The target was a carboxypeptidase regulatory-like domain-containing protein from a Gemmatimonadota bacterium.

Target sequence: MRRLASGLAVAAIVALSACDSGPRGPGTITAFAAGPSVAGVVLEVQGAGIQSFTARGSSRVYSAAVEGPAATHRVVIITPDPGEMVVDIAVDDLGMEDPAIRVVSAANGANEAIARSNVTVRLER

Starting nanobody (VHH), numbered sequentially along the chain: QVQLVESGGGLVRTGGSLRLSCAASGSGSVFLGMKWYRQAPGLQREWIATIDFNGKATYASSVEGRFTGSRENEETVYLYLNNLEPEDTAVYYCEVFDLVSAETYWGQGTQVTVSS

Predicted structure:
């Protein structure tokens, strides 16, 4: 009679580990920002585990954490030539949801404001 | 807070030259370019030059060939005024859009007076 209780506990432990959908580990999520003649964009990027932002090509990126309870970063991307801007977002866990991104402002190379509705941002894993 | 300071204005004879400066400052601000305007007495403010992010300048037809814009750095531009004529007498202003605040700022202006 004492032998049946031990076998059940071992089976339960194995079943729990098979349902683990835990972290996928560190990786990169790439943001693509574009609009007509856009040369600079400010984004708010909200997400857990964001480690850094790196611009591709000739673009430059500057970032700062925004104070508050949410993990939010203000990200400024500029490029010497108008066109698509590409930023790699280093994250500590690809298993988390994608960052939420909002366009705050944009301008062309002559520093004229571009309506936020004319700027699109997409993400790729 | 963005501050713009124009300087370099003054009194000059016809045919003379001046160098205007525009210095923009502001913690956390980003300026992709700067524009020059002028306003003569009794007239509307007139766009005269744009210096873009790469330092490339474009000009209004009224000043092209005589005025040269250049970029010192991300916060400072110059406007070289050559072969000045009495019709160039005006207050010269710079203007920037701060990408971070999404606001447009103007300087106080610098007076240029061209005498005969």
């Amino acid at each position: 009679m004492r032998r049946l209780a031990s076998g059940l506990a071992v089976a339960a432990i194995v079943a729990l580990s098979a349902c683990d959908s835990g972290p996928r580990g560190p990786g990169t999520i790439t943001a693509f920002a574009a609009g007509p003649s856009v040369a600079g964009v400010v984004l708010e990027v909200q997400g857990a585990g964001i480690q850094s932002f790196t611009a591709r090509g000739s673009s430059r990126v500057y970032s700062a954490a925004v104070e508050g309870p949410a993990a939010t970063h203000r990200v400024v991307i500029i490029t010497p030539d108008p066109g698509e801007m590409v930023v790699d977002i280093a994250v500590d866990d690809l298993g988390m949801e994608d960052p939420a991104i909002r366009v705050v402002s944009a301008a062309n190379g002559a520093n004229e404001a571009i309506a936020r509705s004319n700027v699109t941002v997409r993400l790729e894993r | 807070q963005v501050q713009l300071v124009e300087s370099g204005g003054g009194l000059v004879r016809t045919g003379g030259s001046l160098r205007l400066s525009c210095a923009a400052s502001g913690s956390g601000s980003v300026f992709l370019g700067m524009k020059w305007y002028r306003q003569a007495p009794g007239l509307q403010r007139e766009w005269i030059a744009t210096i873009d992010f790469n330092g490339k300048a474009t000009y209004a037809s009224s000043v092209e060939g005589r005025f040269t814009g250049s970029r010192e750095n991300e916060e400072t531009v110059y406007l070289y005024l050559n072969n000045l004529e009495p019709e160039d007498t005006a207050v010269y202003y710079c203007e920037v859009f701060d990408l971070v605040s999404a606001e447009t700022y103007w300087g106080q202006g610098t007076q240029v007076t061209v005498s005969s």

All structures and changes in binding described here came from computation rather than experiment.

The first variant carried the replacement F31Y in CDR1 of the starting design, which served as the template. The binder's Phe31 only grazed target Asn111. Predicted affinity was essentially unchanged, and the template was kept. Tyr31 made the same glancing contact, suggesting that the added hydroxyl group found nothing useful to do.

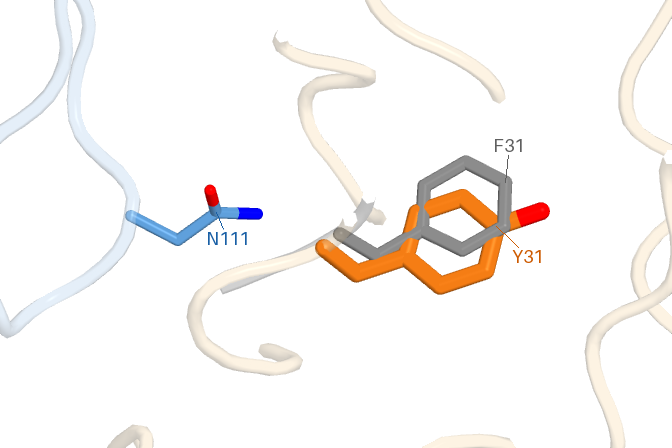
F31Y beside target Asn111, with the old side chain in gray, the new one in orange and the target in blue. The close-ups each come from a single predicted structure, whose polar contacts are dashed; the discussion ignores those that don't recur across predictions.

In K35R, arginine replaced a CDR1 lysine that lay against target Glu112 and formed a salt bridge with it. Predicted affinity held about level, and Lys35 stayed. Arg35 gave up the contact with Glu112 and hydrogen-bonded to the backbone of target Asn111. Elsewhere, a salt bridge between binder Glu74 and target Arg60 disappeared. Either the new bond compensated, or these salt bridges contributed little, as is common for charges exposed to water.

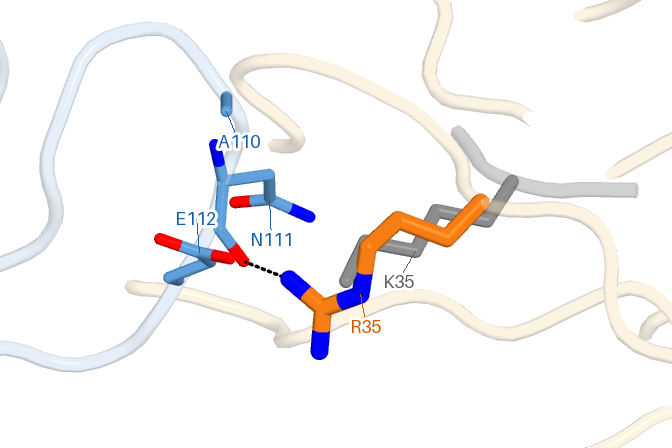
K35R with target Ala110, Asn111 and Glu112.

The replacement L99E put glutamate into CDR3. The template's Leu99 nestled against target Gly40, Val41, Val42, Ser105, Ala106 and Ala107, and made a backbone hydrogen bond to Ser105. Predicted affinity decreased sharply. The variant could not be placed reliably on the target, so its contacts were unknown. The leucine's partners were small, mostly nonpolar strand residues, and a carboxylate buried among them would probably lose its water without gaining a countercharge.

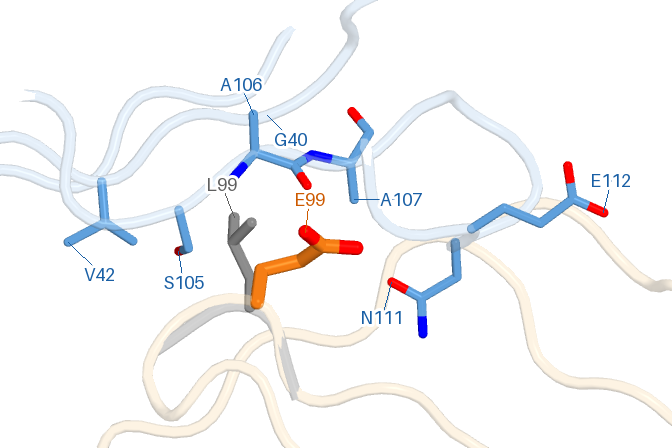
L99E laid onto the template's pose, with target Gly40, Val42 and Ser105 to Ala107.

L99H offered the same strand surface a histidine in place of the binder's leucine. The result was a large decrease in predicted affinity, and no dependable binding arrangement emerged. Histidine is usually mostly neutral, so negative charge alone seemed an insufficient explanation at this position. A flat, polar ring was probably a poor substitute for a branched hydrocarbon.

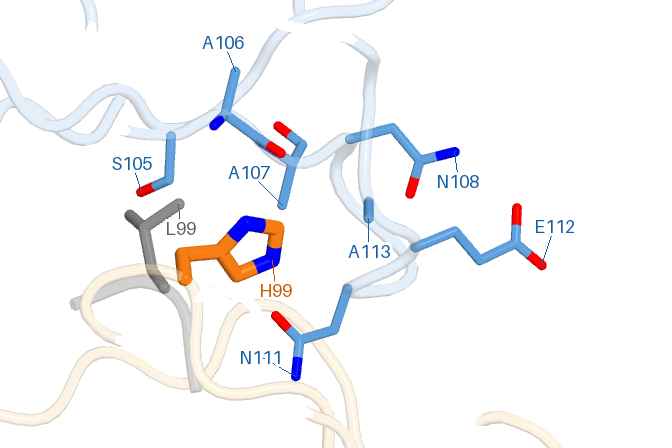
L99H superimposed on the template's pose, near target Ser105 to Asn108 and Asn111 to Ala113.

With L99K, the leucine that lay on target Val42 and its neighbors became lysine. Predicted affinity again decreased greatly, and the binder's placement was uncertain. Lysine has a flexible hydrocarbon stem, but it lacks leucine's branch and ends in a charge that this patch was presumably unable to accommodate. The template retained Leu99.

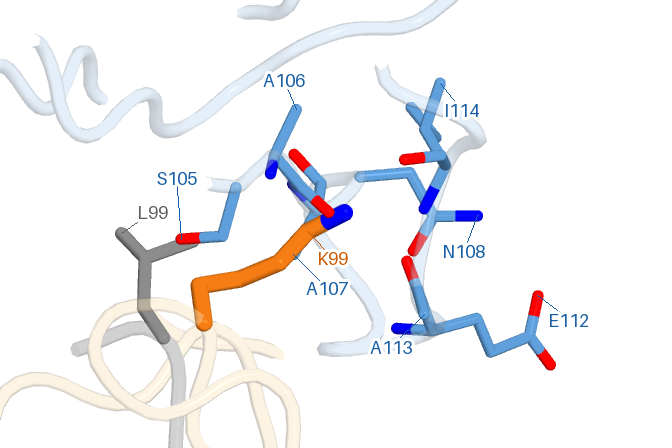
L99K laid onto the template's pose, near target Ser105 to Asn108 and Glu112 to Ile114.

L32G removed a side chain from CDR1. Binder Leu32 touched target Ala39, Ile78, Ala107 and Asn111, with a backbone hydrogen bond to Asn111. A steep decrease in predicted affinity followed. Gly32 merely brushed Asn111, and other binder residues lost contacts too: Lys35 its salt bridge, Phe53 its backbone hydrogen bond with target Gly109, and Phe97 its packing on target Ala113. New contacts from binder Val30 and Leu99 to target Tyr62 and Val76, respectively, did not make up for this. Leucine probably both filled a nonpolar space and steadied the loop, whereas glycine left a gap and a more flexible backbone.

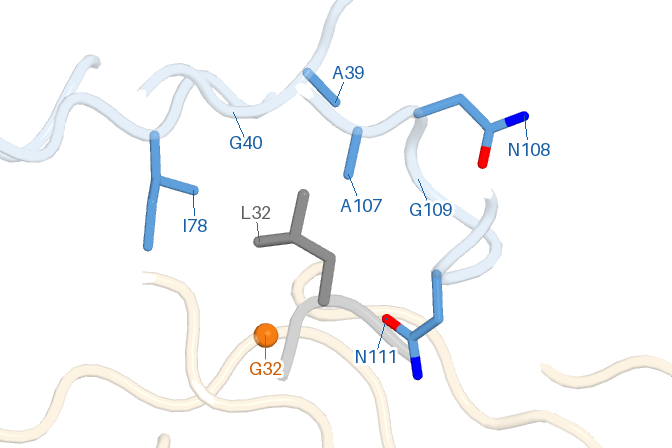
L32G with target Ala39, Gly40, Ile78, Ala107 and Asn111.

The variant F97V altered a CDR3 phenylalanine that rested on target Ala107, Asn111 and Ala113 and made a backbone hydrogen bond to Asn111. Predicted affinity decreased by a wide margin. Val97 kept the bond and the packing at Asn111 but reached neither alanine. Binder Leu99 also lost its hydrogen bond and its contacts with target Ser105 and Ala106, although binder Val30, Asp52 and Leu99 gained contacts with target Tyr62, Gly109 and Val76, respectively. The phenyl ring appeared to fit its own patch while helping to position the rest of CDR3.

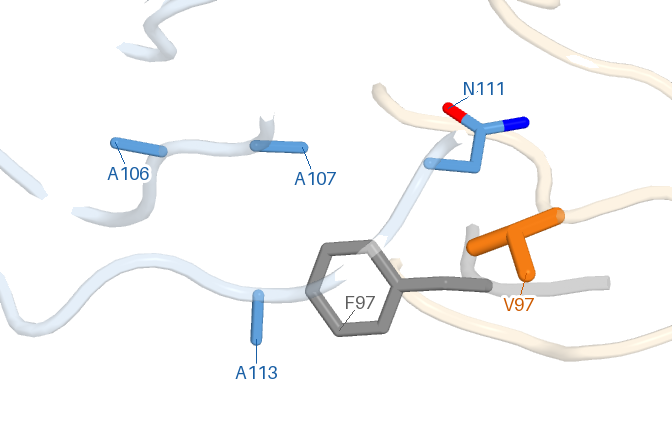
F97V with target Ala106, Ala107, Asn111 and Ala113.

K35H exchanged the binder lysine that paired with target Glu112 for histidine. There was no appreciable change in predicted affinity, and the replacement was not adopted. His35 hydrogen-bonded to the backbone of target Ala110 and Asn111, while the salt bridges to target Glu112 and Arg60 were both lost. Together with K35R, this suggested that position 35 could use different polar contacts to similar effect.

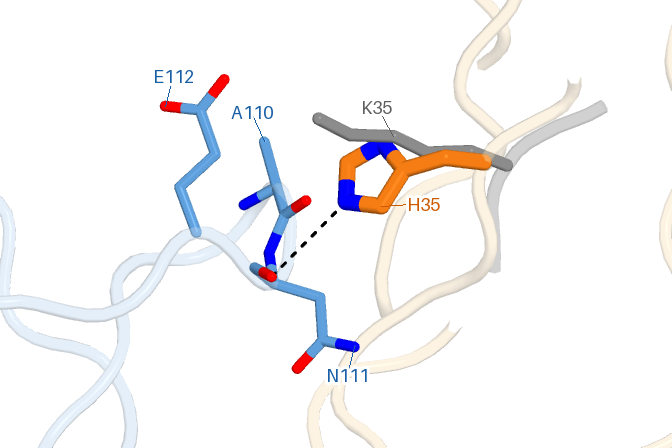
K35H with target Ala110, Asn111 and Glu112.

In F97M, methionine took the place of the binder ring that spanned target Ala107, Asn111 and Ala113. Predicted affinity decreased, though less than with valine. Met97 preserved the packing and backbone hydrogen bond at Asn111 but lost the alanines, and binder Leu99 no longer packed against target Ser105. A long, flexible nonpolar chain may have imitated the ring in part, without reproducing its flat face.

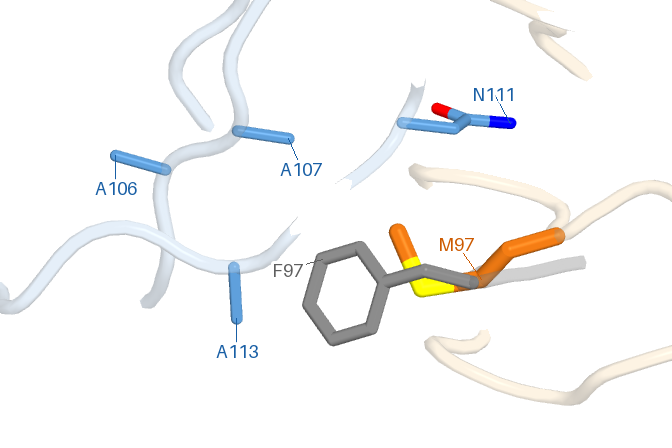
F97M with target Ala106, Ala107, Asn111 and Ala113.

L99Y introduced tyrosine where the binder's leucine covered target Gly40 to Val42 and Ser105 to Ala107. This brought a large decrease in predicted affinity, with no trustworthy model of the complex. The ring and its hydroxyl were possibly too bulky and polar for the site. All the replacements at this position thus pointed to a need for a compact aliphatic side chain, although they did not separate shape from polarity.

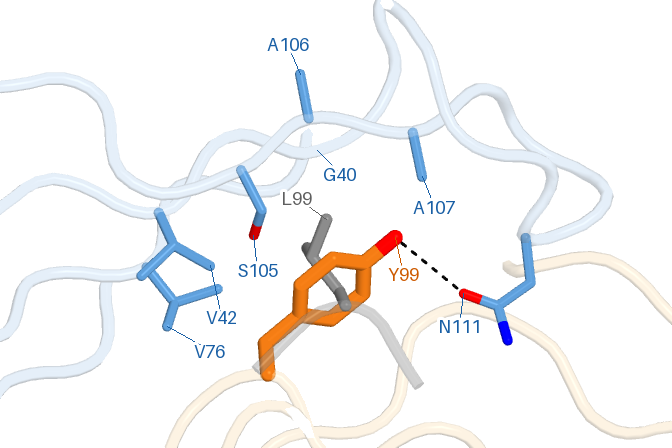
L99Y superimposed on the template's pose, with target Gly40, Val42, Val76 and Ser105 to Ala107.

F97W enlarged the binder's aromatic group over target Ala107, Asn111 and Ala113. Predicted affinity decreased markedly. Yet Trp97 touched the same residues and kept the backbone hydrogen bond, so the contacts did not explain this large loss. Strain from fitting the bigger indole ring was one possibility.

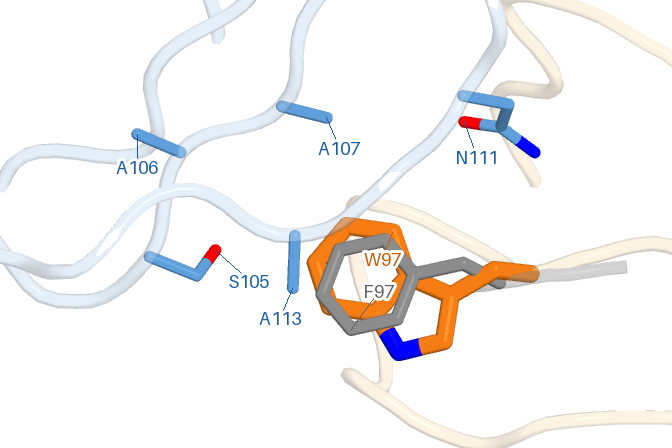
F97W with target Ser105 to Ala107, Asn111 and Ala113.

The replacement V100H changed a CDR3 valine that only skimmed target Val42, Arg74 and Val76. Predicted affinity decreased, and Val100 was kept. His100 packed against target Arg74 and made a backbone hydrogen bond to it. These added contacts may have been outweighed by the cost of bringing a polar ring near a positive charge and a partly nonpolar surface.

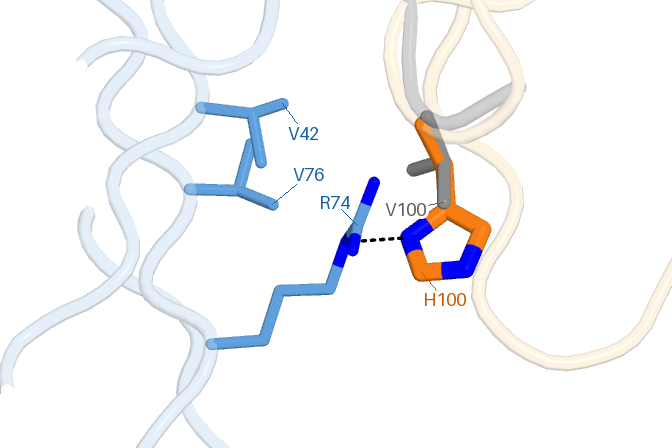
V100H with target Val42, Arg74 and Val76.

In CDR2, N54Y replaced an asparagine that hydrogen-bonded to the backbone of target Pro80. The variant showed a decrease in predicted affinity. Tyr54 lay against Pro80, but the hydrogen bond was gone. Aromatic rings often pack well on proline, yet in this template the small polar residue apparently suited the site better.

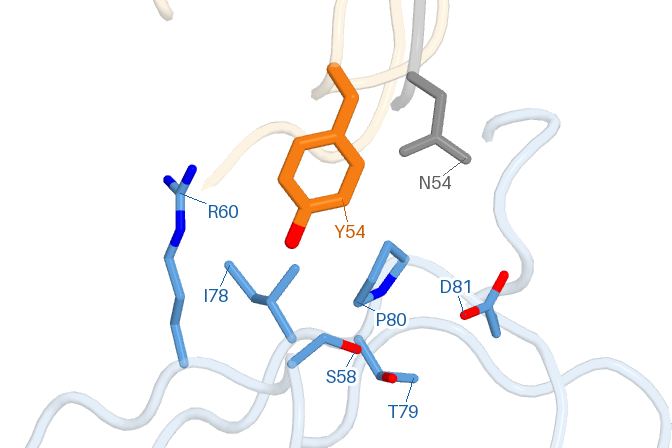
N54Y with target Ser58, Arg60 and Ile78 to Asp81.

F97S substituted serine for the binder phenylalanine lying across target Ala107, Asn111 and Ala113. The decrease in predicted affinity was large. Ser97 retained only the backbone hydrogen bond to Asn111. Binder Gly33 lost its own backbone bond to that residue, and binder Leu99 lost both its bond and its packing at target Ser105, while binder Val30 gained contact with target Tyr62. Since smaller, more flexible and larger side chains had all fared worse, the site seemed to select for phenylalanine's particular size and shape.

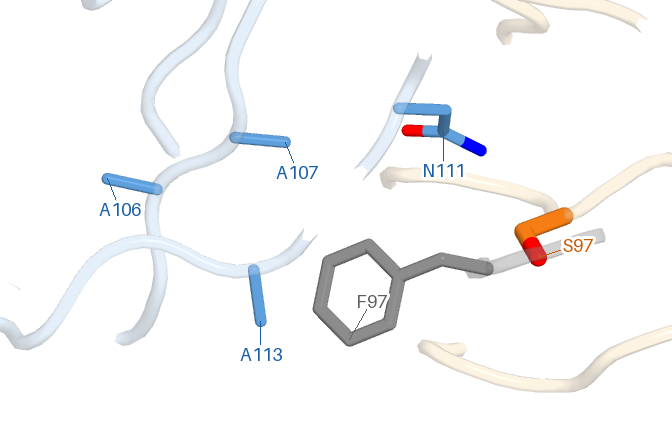
F97S with target Ala106, Ala107, Asn111 and Ala113.

F53L placed leucine in CDR2, where Phe53 touched target Ile78, Thr79 and Pro80 and shared a backbone-to-backbone hydrogen bond with target Gly109. Predicted affinity increased, and this variant became the template. Leu53 kept the bond and the contact with Pro80, left Ile78 and Thr79, and packed against Gly109. The smaller nonpolar side chain may have settled more easily between the target loops bearing Pro80 and Gly109.

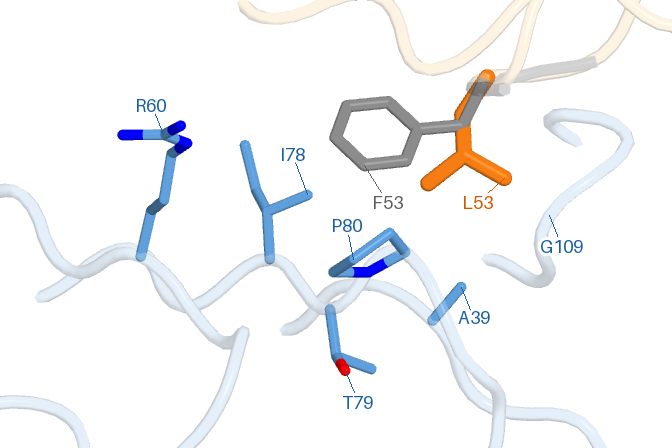
F53L with target Ala39, Arg60, Ile78 to Pro80 and Gly109.

T50F was made on the template containing Leu53. Binder Thr50, also in CDR2, touched only target Ala110. Predicted affinity increased further, and the replacement was kept. Phe50 extended across target Gly109, Ala110 and Asn111, and binder Val30 gained contact with target Tyr62. In exchange, binder Leu53 lost its bond and packing at Gly109, and binder Asn54 lost its bond to target Pro80. Glycine and alanine leave a loop's backbone accessible, and covering it with a broad ring was probably worth more than the lost interactions.

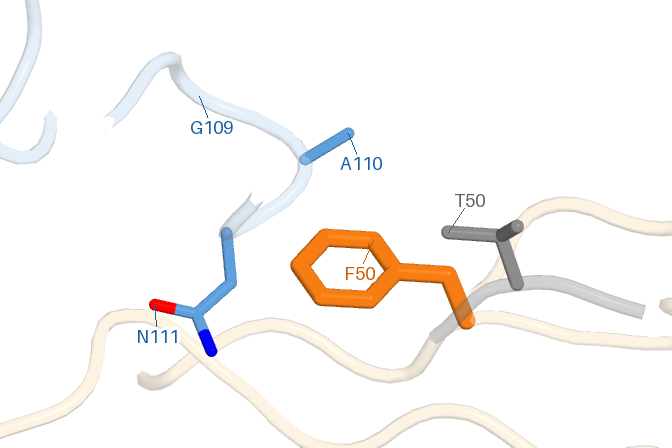
T50F with target Gly109, Ala110 and Asn111.

The best design therefore combined F53L and T50F. Its predicted affinity was far higher than that of the starting nanobody, and its interface was modelled with confidence.

Final sequence: QVQLVESGGGLVRTGGSLRLSCAASGSGSVFLGMKWYRQAPGLQREWIAFIDLNGKATYASSVEGRFTGSRENEETVYLYLNNLEPEDTAVYYCEVFDLVSAETYWGQGTQVTVSS

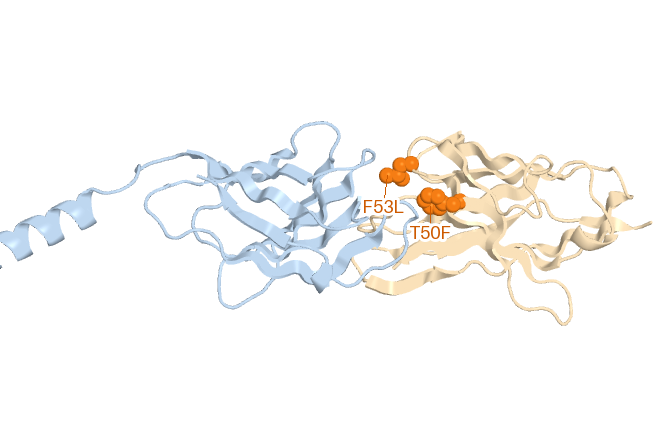
The final complex, with the target in pale blue, the binder in pale orange and the side chains changed by T50F and F53L as orange spheres.

Taken together, the predictions favored a binder that covered the target's small strand residues and its Gly109 to Ala113 loop with closely fitting nonpolar side chains. Binder Leu32, Phe97 and Leu99 carried the interface. Position 32 called for a side chain such as leucine against target Ala39, Ile78 and Ala107; position 97 for phenylalanine over target Ala107, Asn111 and Ala113; and position 99 for leucine on target Gly40, Val42, Val76, Ala106 and Ala107. Backbone hydrogen bonds from binder residues 32, 33 and 97 to target Asn111, and from residue 99 to target Ser105, accompanied this packing, while binder Val30 rested on target Tyr62, Val76 and Ile78.

Around that core, the predictions preferred leucine at binder position 53 and, alongside it, phenylalanine at 50. They tolerated tyrosine at 31 and arginine or histidine at 35. They argued against charged, polar or aromatic replacements at 99, glycine at 32, either shrinking or enlarging Phe97, histidine at 100 and tyrosine at 54. The fit of a side chain appeared to matter more to predicted affinity than simply adding contacts.